The target was an SCP2 domain-containing protein from Priestia: MKLKTLVHSFMKRLTKSAHLLPLMGEEYFVISLQDETDSYSLLISKGEQIVVSGLVQQANVRIQGDNKSYYDLLLSLEALQKLSKQHQVVIEGSFADVLKAEMLIKLATKEQKGKVVQLAS

The starting binder was an antibody Fv, numbered sequentially along each chain: VH: QVQLVQSGAEVKKPGASVKVSCKASGYTFTFHEMHWVRQAPGQGLEWMGRILVHDGRTKYAPRLQDRVTMTRDTSTSTVYMELSSLRSEDTAVYYCARFNAQGLNYWGQGTTVTVSS VL: DVVMTQSPLSLPVTLGQPASISCKSSQSLLLIEGLNLLNWFQQRPGQSPRRLIYWGSDRASGVPDRFSGSGSGTDFTLKISRVEAEDVGVYYCMQNEYFPYTFGQGTRLEIK

Predicted starting complex, target first:
């Protein structure tokens, strides 16, 4: 499954998750995603949730990984911090921003058909 | 209050070039793509190409690739489309349109380009 | 290039009656279940196009709920539940899955 498909599916789920809007600020929270062939910037605010092709100059969180890692991440099969600890992705960002990104990804994809991913306590 | 304001109408002779501008306001210019779409009189819409505003990379429709150039100036929040070697079939209204993964969500007012001998 | 075929090309409708416009793509536009890279635009006489529907079925902000998009893969439909006078114009589908992006021929909606 290409990164384009994973990103669009994630952003549609995020847009439909009205319960997450109170967690979004007035300014964009920016997550950039890069794999072997493609890159996308996710711009998330209370007013808008936007996907842009390529890497915008200023991102709160930058993730580099392969397509399999994004499949596992964006379908909530594996946690972002676990993928990083296993060296399957490289993450740049403040601790608070990385936690916020992980929370948005997990809460937007909490219900999935098939296997349920559980958080380590 | 997103606005895309295009330059005025142009009349050109065959073989000339035209450069149409599109000034953006009301949003963060570098966070979106800019696309160009044209419409010949009485005809449908034809996608011409797009520019990634944040880095300037372009993609053009193959039919126009050897004649079209898109550029941007981030200091003035303006995108330009230049079409060279004009022909009478290039007579059209030219639109800039802001794009993200949710499609072409805001359009300029259009710029009429007339090519006549 | 992906060919987008609309039908009908001309659609006379009585005020207050429903309207339905078909759009067929020569290639599947389905990314994943419930997500198609298919858009609908309205162009009123003398105006720029405006977005009505994106992702196959999602209504753009400010678009009345009498407009709805449905379909998946290669077959898509735009419906207007009750046509109003301001709905007169040309309607286009567009795909943004494959470069170059391509539009349908347009459907002219007119009041009988």
């Amino acid at each position: 499954m290409k990164l384009k498909t994973l990103v669009h599916s994630f952003m549609k789920r995020l847009t439909k998750s009205a319960h997450l809007l109170p967690l979004m600020g007035e300014e964009y929270f920016v997550i950039s995603l890069q794999d072997e062939t493609d890159s996308y910037s996710l711009l998330i605010s209370k007013g808008e949730q936007i996907v842009v092709s390529g890497l915008v100059q200023q991102a709160n969180v930058r993730i580099q990984g392969d397509n399999k890692s994004y499949y596992d991440l964006l379908l909530s099969l594996e946690a972002l911090q676990k993928l990083s600890k296993q060296h399957q992705v490289v993450i740049e960002g403040s601790f608070a921003d990385v936690l916020k990104a992980e929370m948005l990804i997990k809460l937007a994809t909490k219900e999935q058909k098939g296997k349920v991913v559980q958080l380590a306590s | 209050q997103v606005q895309l304001v295009q330059s005025g109408a142009e009349v050109k002779k065959p073989g000339a070039s035209v450069k149409v501008s599109c000034k953006a306001s009301g949003y963060t210019f570098t966070f979106h793509e800019m696309h160009w779409v044209r419409q010949a009189p009485g005809q449908g819409l034809e996608w011409m190409g797009r520019i990634l505003v944040h880095d300037g990379r372009t993609k053009y429709a193959p039919r126009l690739q050897d004649r079209v150039t898109m550029t941007r100036d981030t200091s003035t929040s303006t995108v330009y489309m230049e079409l060279s070697s004009l022909r009478s079939e290039d007579t059209a209204v030219y639109y800039c349109a802001r794009f993200n993964a949710q499609g072409l969500n805001y359009w300029g007012q259009g710029t009429t380009v007339t090519v006549s001998s | 290039d992906v060919v987008m075929t609309q039908s009908p090309l001309s659609l006379p409708v009585t005020l207050g009656q429903p309207a339905s416009i078909s759009c067929k793509s020569s290639q599947s536009l389905l990314l994943i279940e419930g997500l198609n890279l298919l858009n609908w635009f309205q162009q009123r006489p003398g105006q720029s196009p405006r977005r009505l529907i994106y992702w196959g079925s999602d209504r753009a902000s400010g678009v009345p709920d009498r407009f709805s998009g449905s379909g998946s893969g290669t077959d898509f439909t735009l419906k207007i539940s009750r046509v109003e006078a301001e709905d007169v114009g040309v309607y286009y589908c567009m795909q943004n899955e494959y470069f170059p992006y391509t539009f349908g021929q347009g459907t002219r909606l007119e009041i009988k």

Nothing was measured in a laboratory; every structure and outcome here was a computed prediction.

## Trial 1: heavy 34, light 35

With heavy M34I/light L35I, the design ranked above the starting antibody in predicted binding. Light L35, in CDR-L1, had rested against target H8, S9 and K12 on a helix. The β-branched isoleucine kept H8 and K12, and light W55 also came to lie against target H8, while heavy H54 lost its hydrogen bond to the target S53 backbone. Heavy 34 made no steady contact in either form. Neither substitution could be credited alone, and both were carried forward.

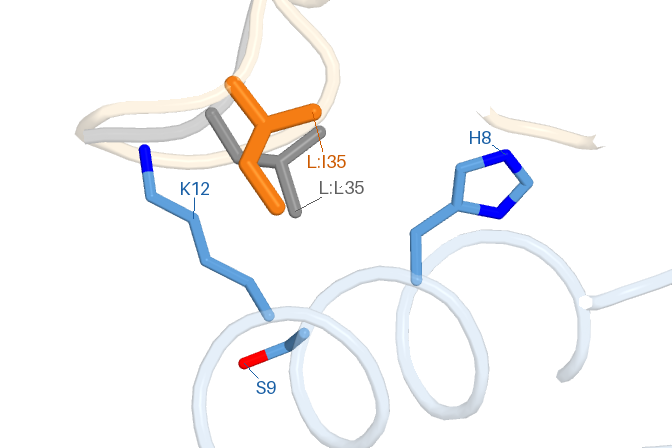
Light L35I beside target H8, S9 and K12, with the old side chain gray, the new one orange and target residues blue. Dashes in these pictures mark polar contacts in a single prediction; the description keeps to bonds found in a majority of the models.

## Trial 2: light 97

Light E97D essentially left predicted binding as it was. The CDR-L3 glutamate had held target K4 through a salt bridge and a hydrogen bond from its own backbone. Aspartate, shorter by a methylene group, kept only the salt bridge, which suggested that charge mattered more than reach. The substitution was not kept.

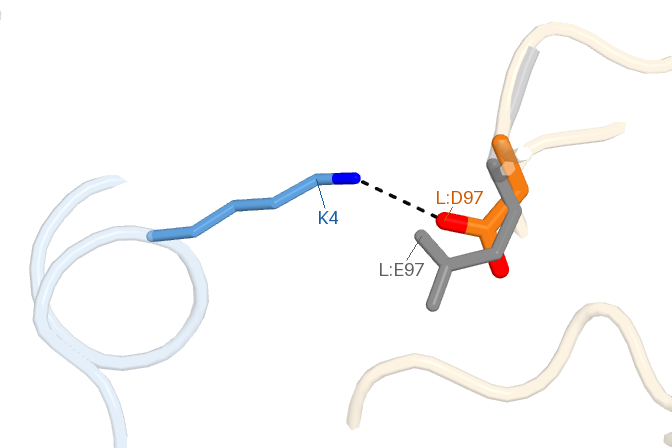
Light E97D beside target K4.

## Trial 3: light 35 and 96

According to the prediction, light I35L/N96S made the binder worse at holding the target. The restored leucine touched target H8 and K12, as isoleucine had, and light 96 only grazed target K4 before and after. Light W55 lost its contact with target H8, which may have contributed, but the contacts did not reveal which substitution was responsible. Both were discarded.

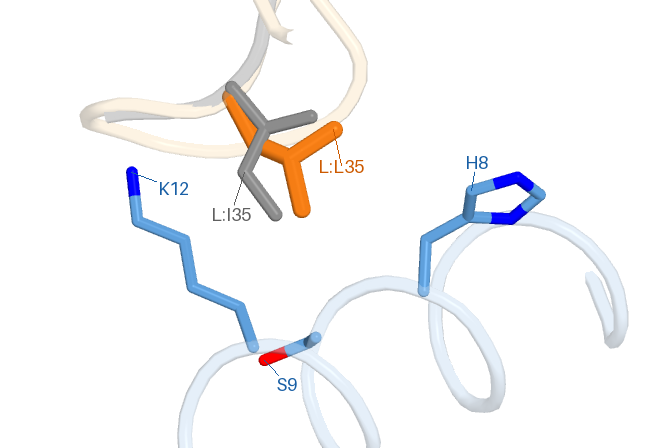
Light I35L beside target H8, S9 and K12.

## Trial 4: light 58 and 97

Owing to light D58Q/E97W, the modelled complex weakened greatly. Light D58, in CDR-L2, had formed salt bridges with target K12 and K16, and light E97 had paired with target K4. The variant could not be placed reliably, so its contacts were unknown. Removing negative charge opposite a lysine-rich helix was a plausible cause, as was the bulk of tryptophan. The acidic residues stayed.

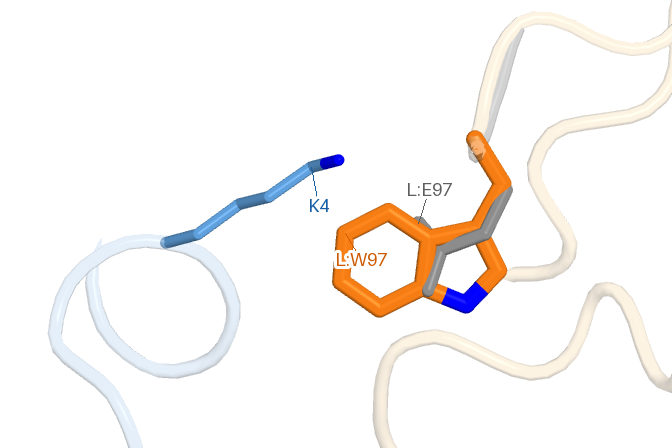
Light E97W near target K4, with the variant laid onto the earlier design's pose.

## Trial 5: heavy 101

The predicted effect of heavy A101G was stronger binding. The CDR-H3 alanine had touched target H8 and V51, sharing a backbone-to-backbone hydrogen bond with the latter, a strand residue. Glycine instead bonded through its backbone to target H8, and neighboring heavy N100 took over the pairing with V51. Heavy F31 lost contact with target V56. Glycine's conformational freedom probably let the loop hydrogen-bond to helix and strand together. The substitution joined the best design so far.

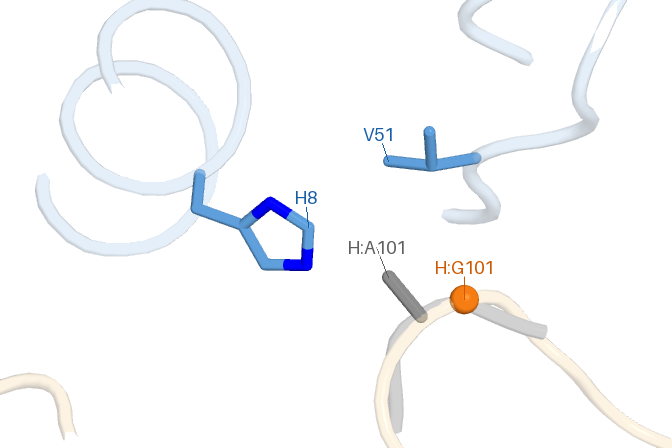
Heavy A101G beside target H8 and V51.

## Trial 6: heavy 105

With heavy N105S, the binder fell below the best design so far in predicted binding. The CDR-H3 asparagine had only brushed target E48, and serine made no lasting contact. Heavy F31 regained target V56, but the backbone bond between heavy N100 and target V51 disappeared. Asparagine may therefore have helped shape the loop, and it was retained.

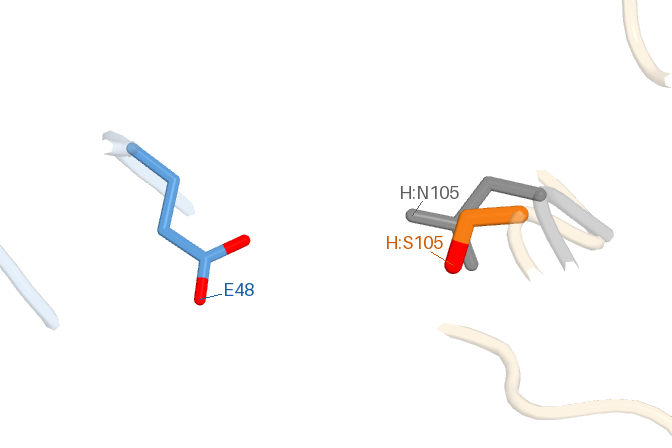
Heavy N105S beside target E48.

## Trial 7: heavy 54, light 33

What heavy H54Q/light E33Q did was reduce predicted binding. The CDR-H2 histidine had lain against target G54 and V56 in a loop, whereas glutamine reached only V56, and heavy L52 came away from target S53. Light 33 had no steady contact either way. Thinner packing around CDR-H2 was a possible explanation, although the lost light-chain charge could not be excluded. Neither substitution was kept.

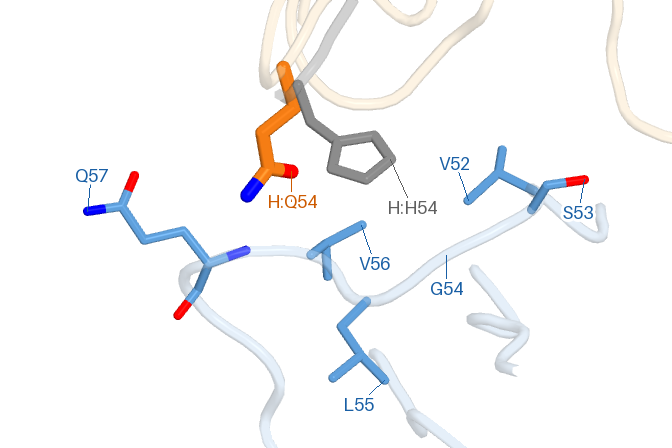
Heavy H54Q beside the target segment from V52 to Q57.

## Trial 8: light 37 and 58

In the prediction, light L37D/D58W made the binder far worse at holding the target. Light L37 had sat at the fringe of target K4 and H8, while light D58 had paired with target K12 and K16. No dependable arrangement emerged for the variant. Loss of those salt bridges, added bulk or partial burial of the new carboxylate could each have contributed. The pair was dropped.

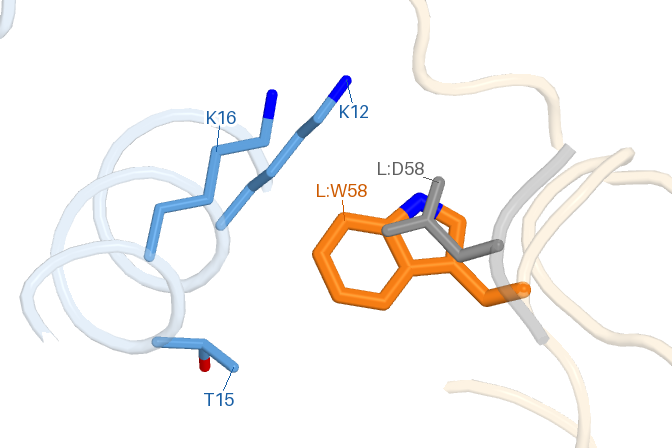
Light D58W beside target K12, T15 and K16.

## Trial 9: heavy 32 and 98, light 35

As a result of heavy H32M/heavy R98K/light I35L, the complex was predicted to weaken. Methionine gave up the contact that heavy H32 had made with target I50. Lysine preserved the salt bridge to target E48, and leucine still met target H8 and K12. Nearby, heavy Y27 settled against target Y28 and I50 and heavy F31 against target V56, while heavy E33 lost its hydrogen bond to target S53. This reshuffling around CDR-H1 may have been costly, but no substitution was isolated, and none was kept.

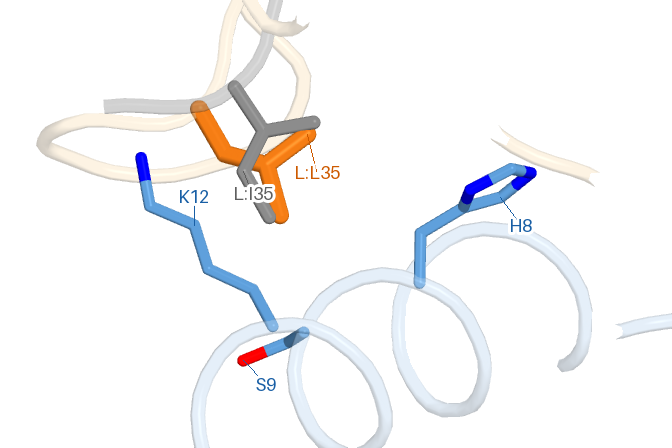
Light I35L with target H8, S9 and K12.

## Trial 10: heavy 52 and 98

The expected effect of heavy L52H/R98L was much weaker binding. Histidine kept leucine's contact with target S53 and added a hydrogen bond to its backbone, but leucine at heavy 98 abandoned the salt bridge to target E48. Heavy E33, heavy H54 and light D58 lost their links to target S53, G54 and K16, respectively. New contacts from heavy F31 and H54 to target V56 and L55 apparently did not compensate. The missing positive charge was a reasonable suspect, and both substitutions were rejected.

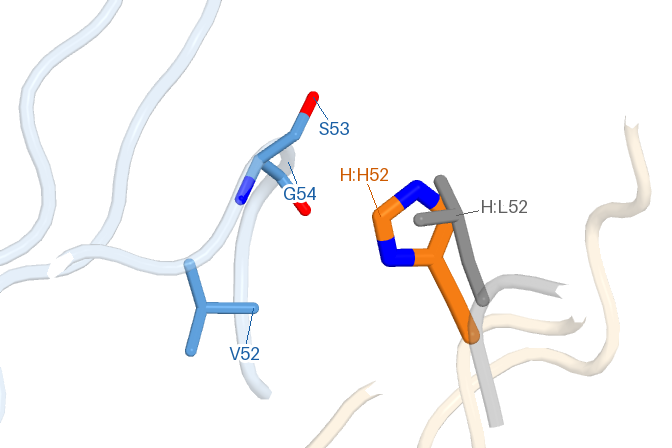
Heavy L52H beside target V52, S53 and G54.

## Trial 11: heavy 52

With heavy L52V, the binder ranked above the best design so far in predicted binding. Leucine had pressed against target S53, whereas valine only skimmed target V52 and S53. Heavy R57 now hydrogen-bonded to both the backbone and side chain of that serine, as heavy E33 let it go, and heavy H54 gained contact with target L55. The smaller side chain seemed to make room for a neighbor's polar interactions. Valine was carried forward.

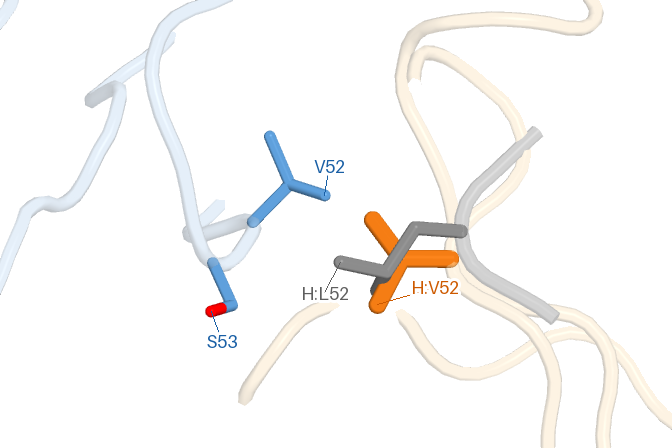
Heavy L52V beside target V52 and S53.

## Trial 12: light 35, 56 and 97

Taken together, light I35L/G56A/E97D boosted predicted binding. Leucine added target S9 to the contacts with H8 and K12. Aspartate kept the salt bridge to target K4 and made a backbone hydrogen bond to it, which glutamate by then lacked. Light 56 had no steady contact in either form. Adjacent light W55 gained target T15 but lost a hydrogen bond to target H8; light I32 also left target S9, and light D58 released target K12.

All three substitutions were kept. Since E97D had been neutral alone and I35L had appeared in poorer combinations, the gain may have come from G56A or from the changed surroundings.

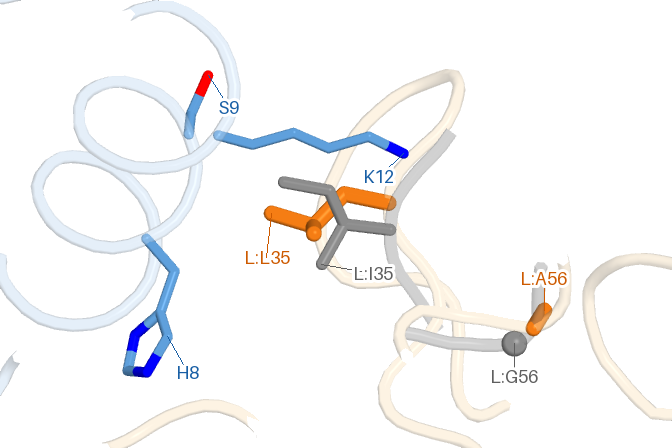
Light I35L/G56A with target H8, S9 and K12.

## Trial 13: heavy 54, light 32

According to the prediction, heavy H54Y/light I32T left the binder much less able to hold the target. Histidine had covered target G54, L55 and V56 and, by this stage, again bonded to the target S53 backbone. The larger tyrosine lay along target L55, V56 and Q57 without that bond. Threonine kept light I32's contact with target T5 but lost M1. Heavy R57 also lost its bond to the target S53 side chain, and light L35 its contact with target K12. Either substitution could have driven the decline, and neither was kept.

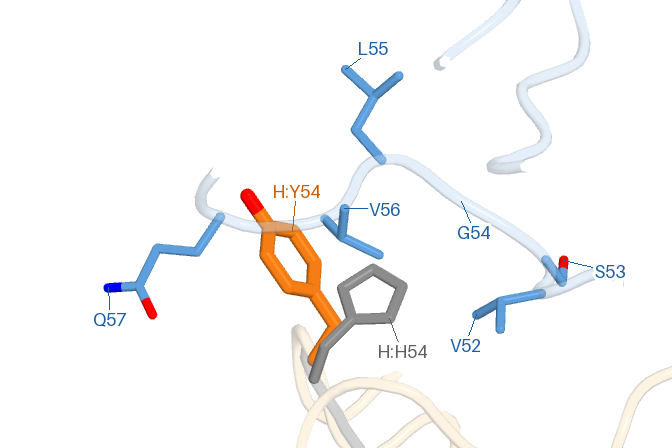
Heavy H54Y beside the target segment from V52 to Q57.

## Trial 14: heavy 101, light 34 and 55

Owing to heavy G101K/light G34K/light W55Q, the computed complex weakened sharply. The heavy and light glycines had made backbone hydrogen bonds to target H8 and K12, respectively, and the tryptophan had lain against target K12 and T15. The variant's position was too uncertain to assign contacts. Lysines could have crowded the interface and repelled the basic helix, while glutamine lacked tryptophan's broad surface. All were discarded.

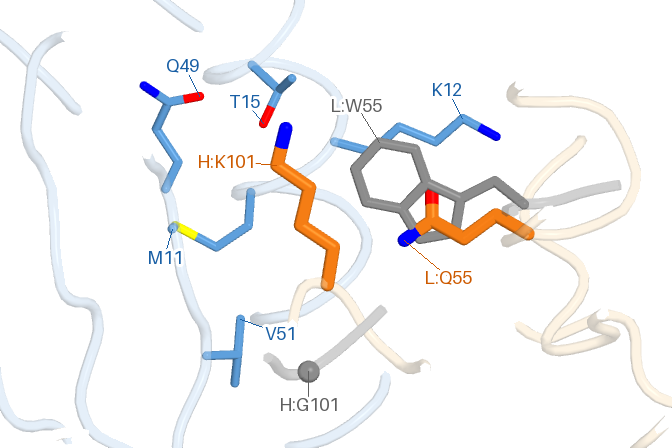
Light W55Q/heavy G101K with target M11, K12, T15, Q49 and V51.

## Trial 15: heavy 99

The predicted effect of heavy F99E was that binding became neither stronger nor weaker. Neither residue at this CDR-H3 position engaged the target steadily, which probably explained the tolerance of so large a chemical change. Heavy E33 gained a hydrogen bond to the target S53 backbone without evident benefit. Phenylalanine stayed.

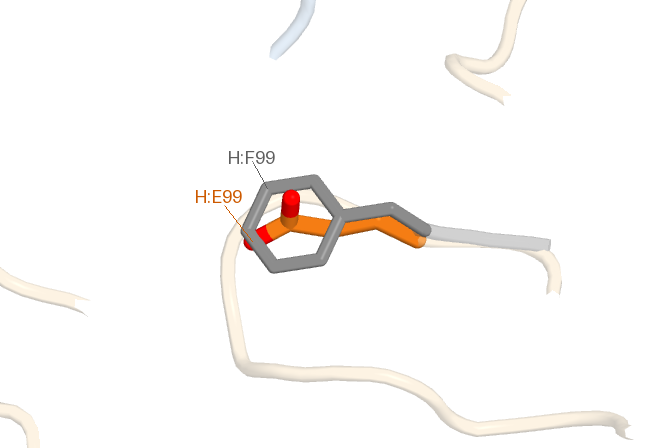
Heavy F99E, with no target residue close enough to be drawn.

## Trial 16: heavy 31 and 33

With heavy F31I/E33L, predicted binding fell far below that of the best design so far. Heavy F31, in CDR-H1, had nestled against target Y28 and L43, while heavy E33 had made only glancing contact with target V52 and S53. The variant gave no trustworthy binding geometry. Isoleucine may have failed to cover the hydrophobic patch, or leucine may have disturbed the polar surroundings of the serine. The pair was set aside.

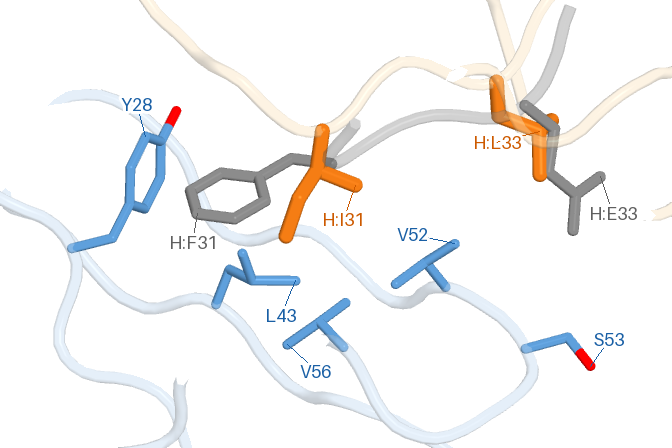
Heavy F31I/E33L near target Y28, L43, V52, S53 and V56, with the variant laid onto the earlier design's pose.

## Trial 17: heavy 101, light 97

What heavy G101A/light D97S did was greatly reduce predicted binding. Alanine touched target V51 but lost glycine's bond to target H8, and heavy N100 lost its backbone pairing with target V51. Serine gave up aspartate's salt bridge and backbone bond to target K4. New contacts from light N96 to that lysine and from light I32 to target L75 apparently fell short. The earlier gain from glycine suggested that the reversion contributed, possibly alongside the lost charge. Neither substitution was kept.

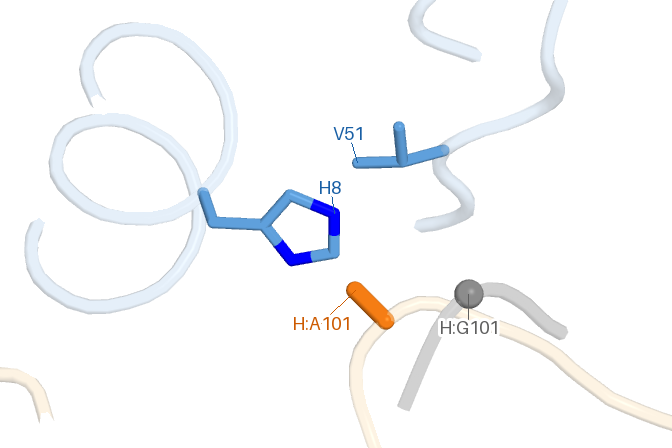
Heavy G101A beside target H8 and V51.

## The resulting design

The overall best design came from trial 12 and carried heavy M34I/L52V/A101G and light G56A/E97D, with light 35 back at leucine. Its interface was modelled confidently, and its predicted binding was far better than that of the starting antibody.

Its sequence was: VH: QVQLVQSGAEVKKPGASVKVSCKASGYTFTFHEIHWVRQAPGQGLEWMGRIVVHDGRTKYAPRLQDRVTMTRDTSTSTVYMELSSLRSEDTAVYYCARFNGQGLNYWGQGTTVTVSS VL: DVVMTQSPLSLPVTLGQPASISCKSSQSLLLIEGLNLLNWFQQRPGQSPRRLIYWASDRASGVPDRFSGSGSGTDFTLKISRVEAEDVGVYYCMQNDYFPYTFGQGTRLEIK

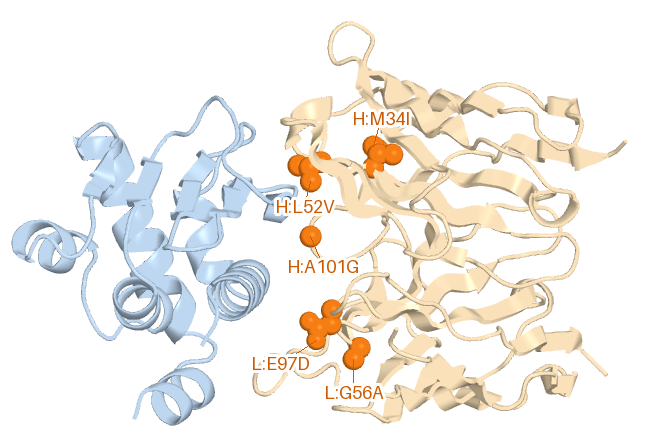
The whole final complex, with the target pale blue, the binder pale orange and side chains that differ from the start as orange spheres.

## What the predictions favored

Along the target helix, the predictions favored acidic residues at light 97 and 58, facing target K4 and K16; either acid served at 97. Nonpolar light L31, I32, L35 and W55 covered the target surface from M1 to T15, and the backbone of light G34 bonded to target K12.

Along the target strand and adjoining loop, they favored a positive charge at heavy 98 for target E48, with heavy N105 nearby, and rings at heavy 31, 32 and 54 for target Y28 and L43, I50, and G54 to V56, respectively. The clearest gains came from smaller residues: glycine at heavy 101 and valine at heavy 52 appeared to let heavy N100 and R57 hydrogen-bond to target V51 and S53.

The predictions disfavored serine at heavy 105. On the less certain evidence of combined substitutions, they also argued against removing the charged partners of target K4, K16 and E48, placing lysines beside the basic helix, and replacing the rings that lay against the target.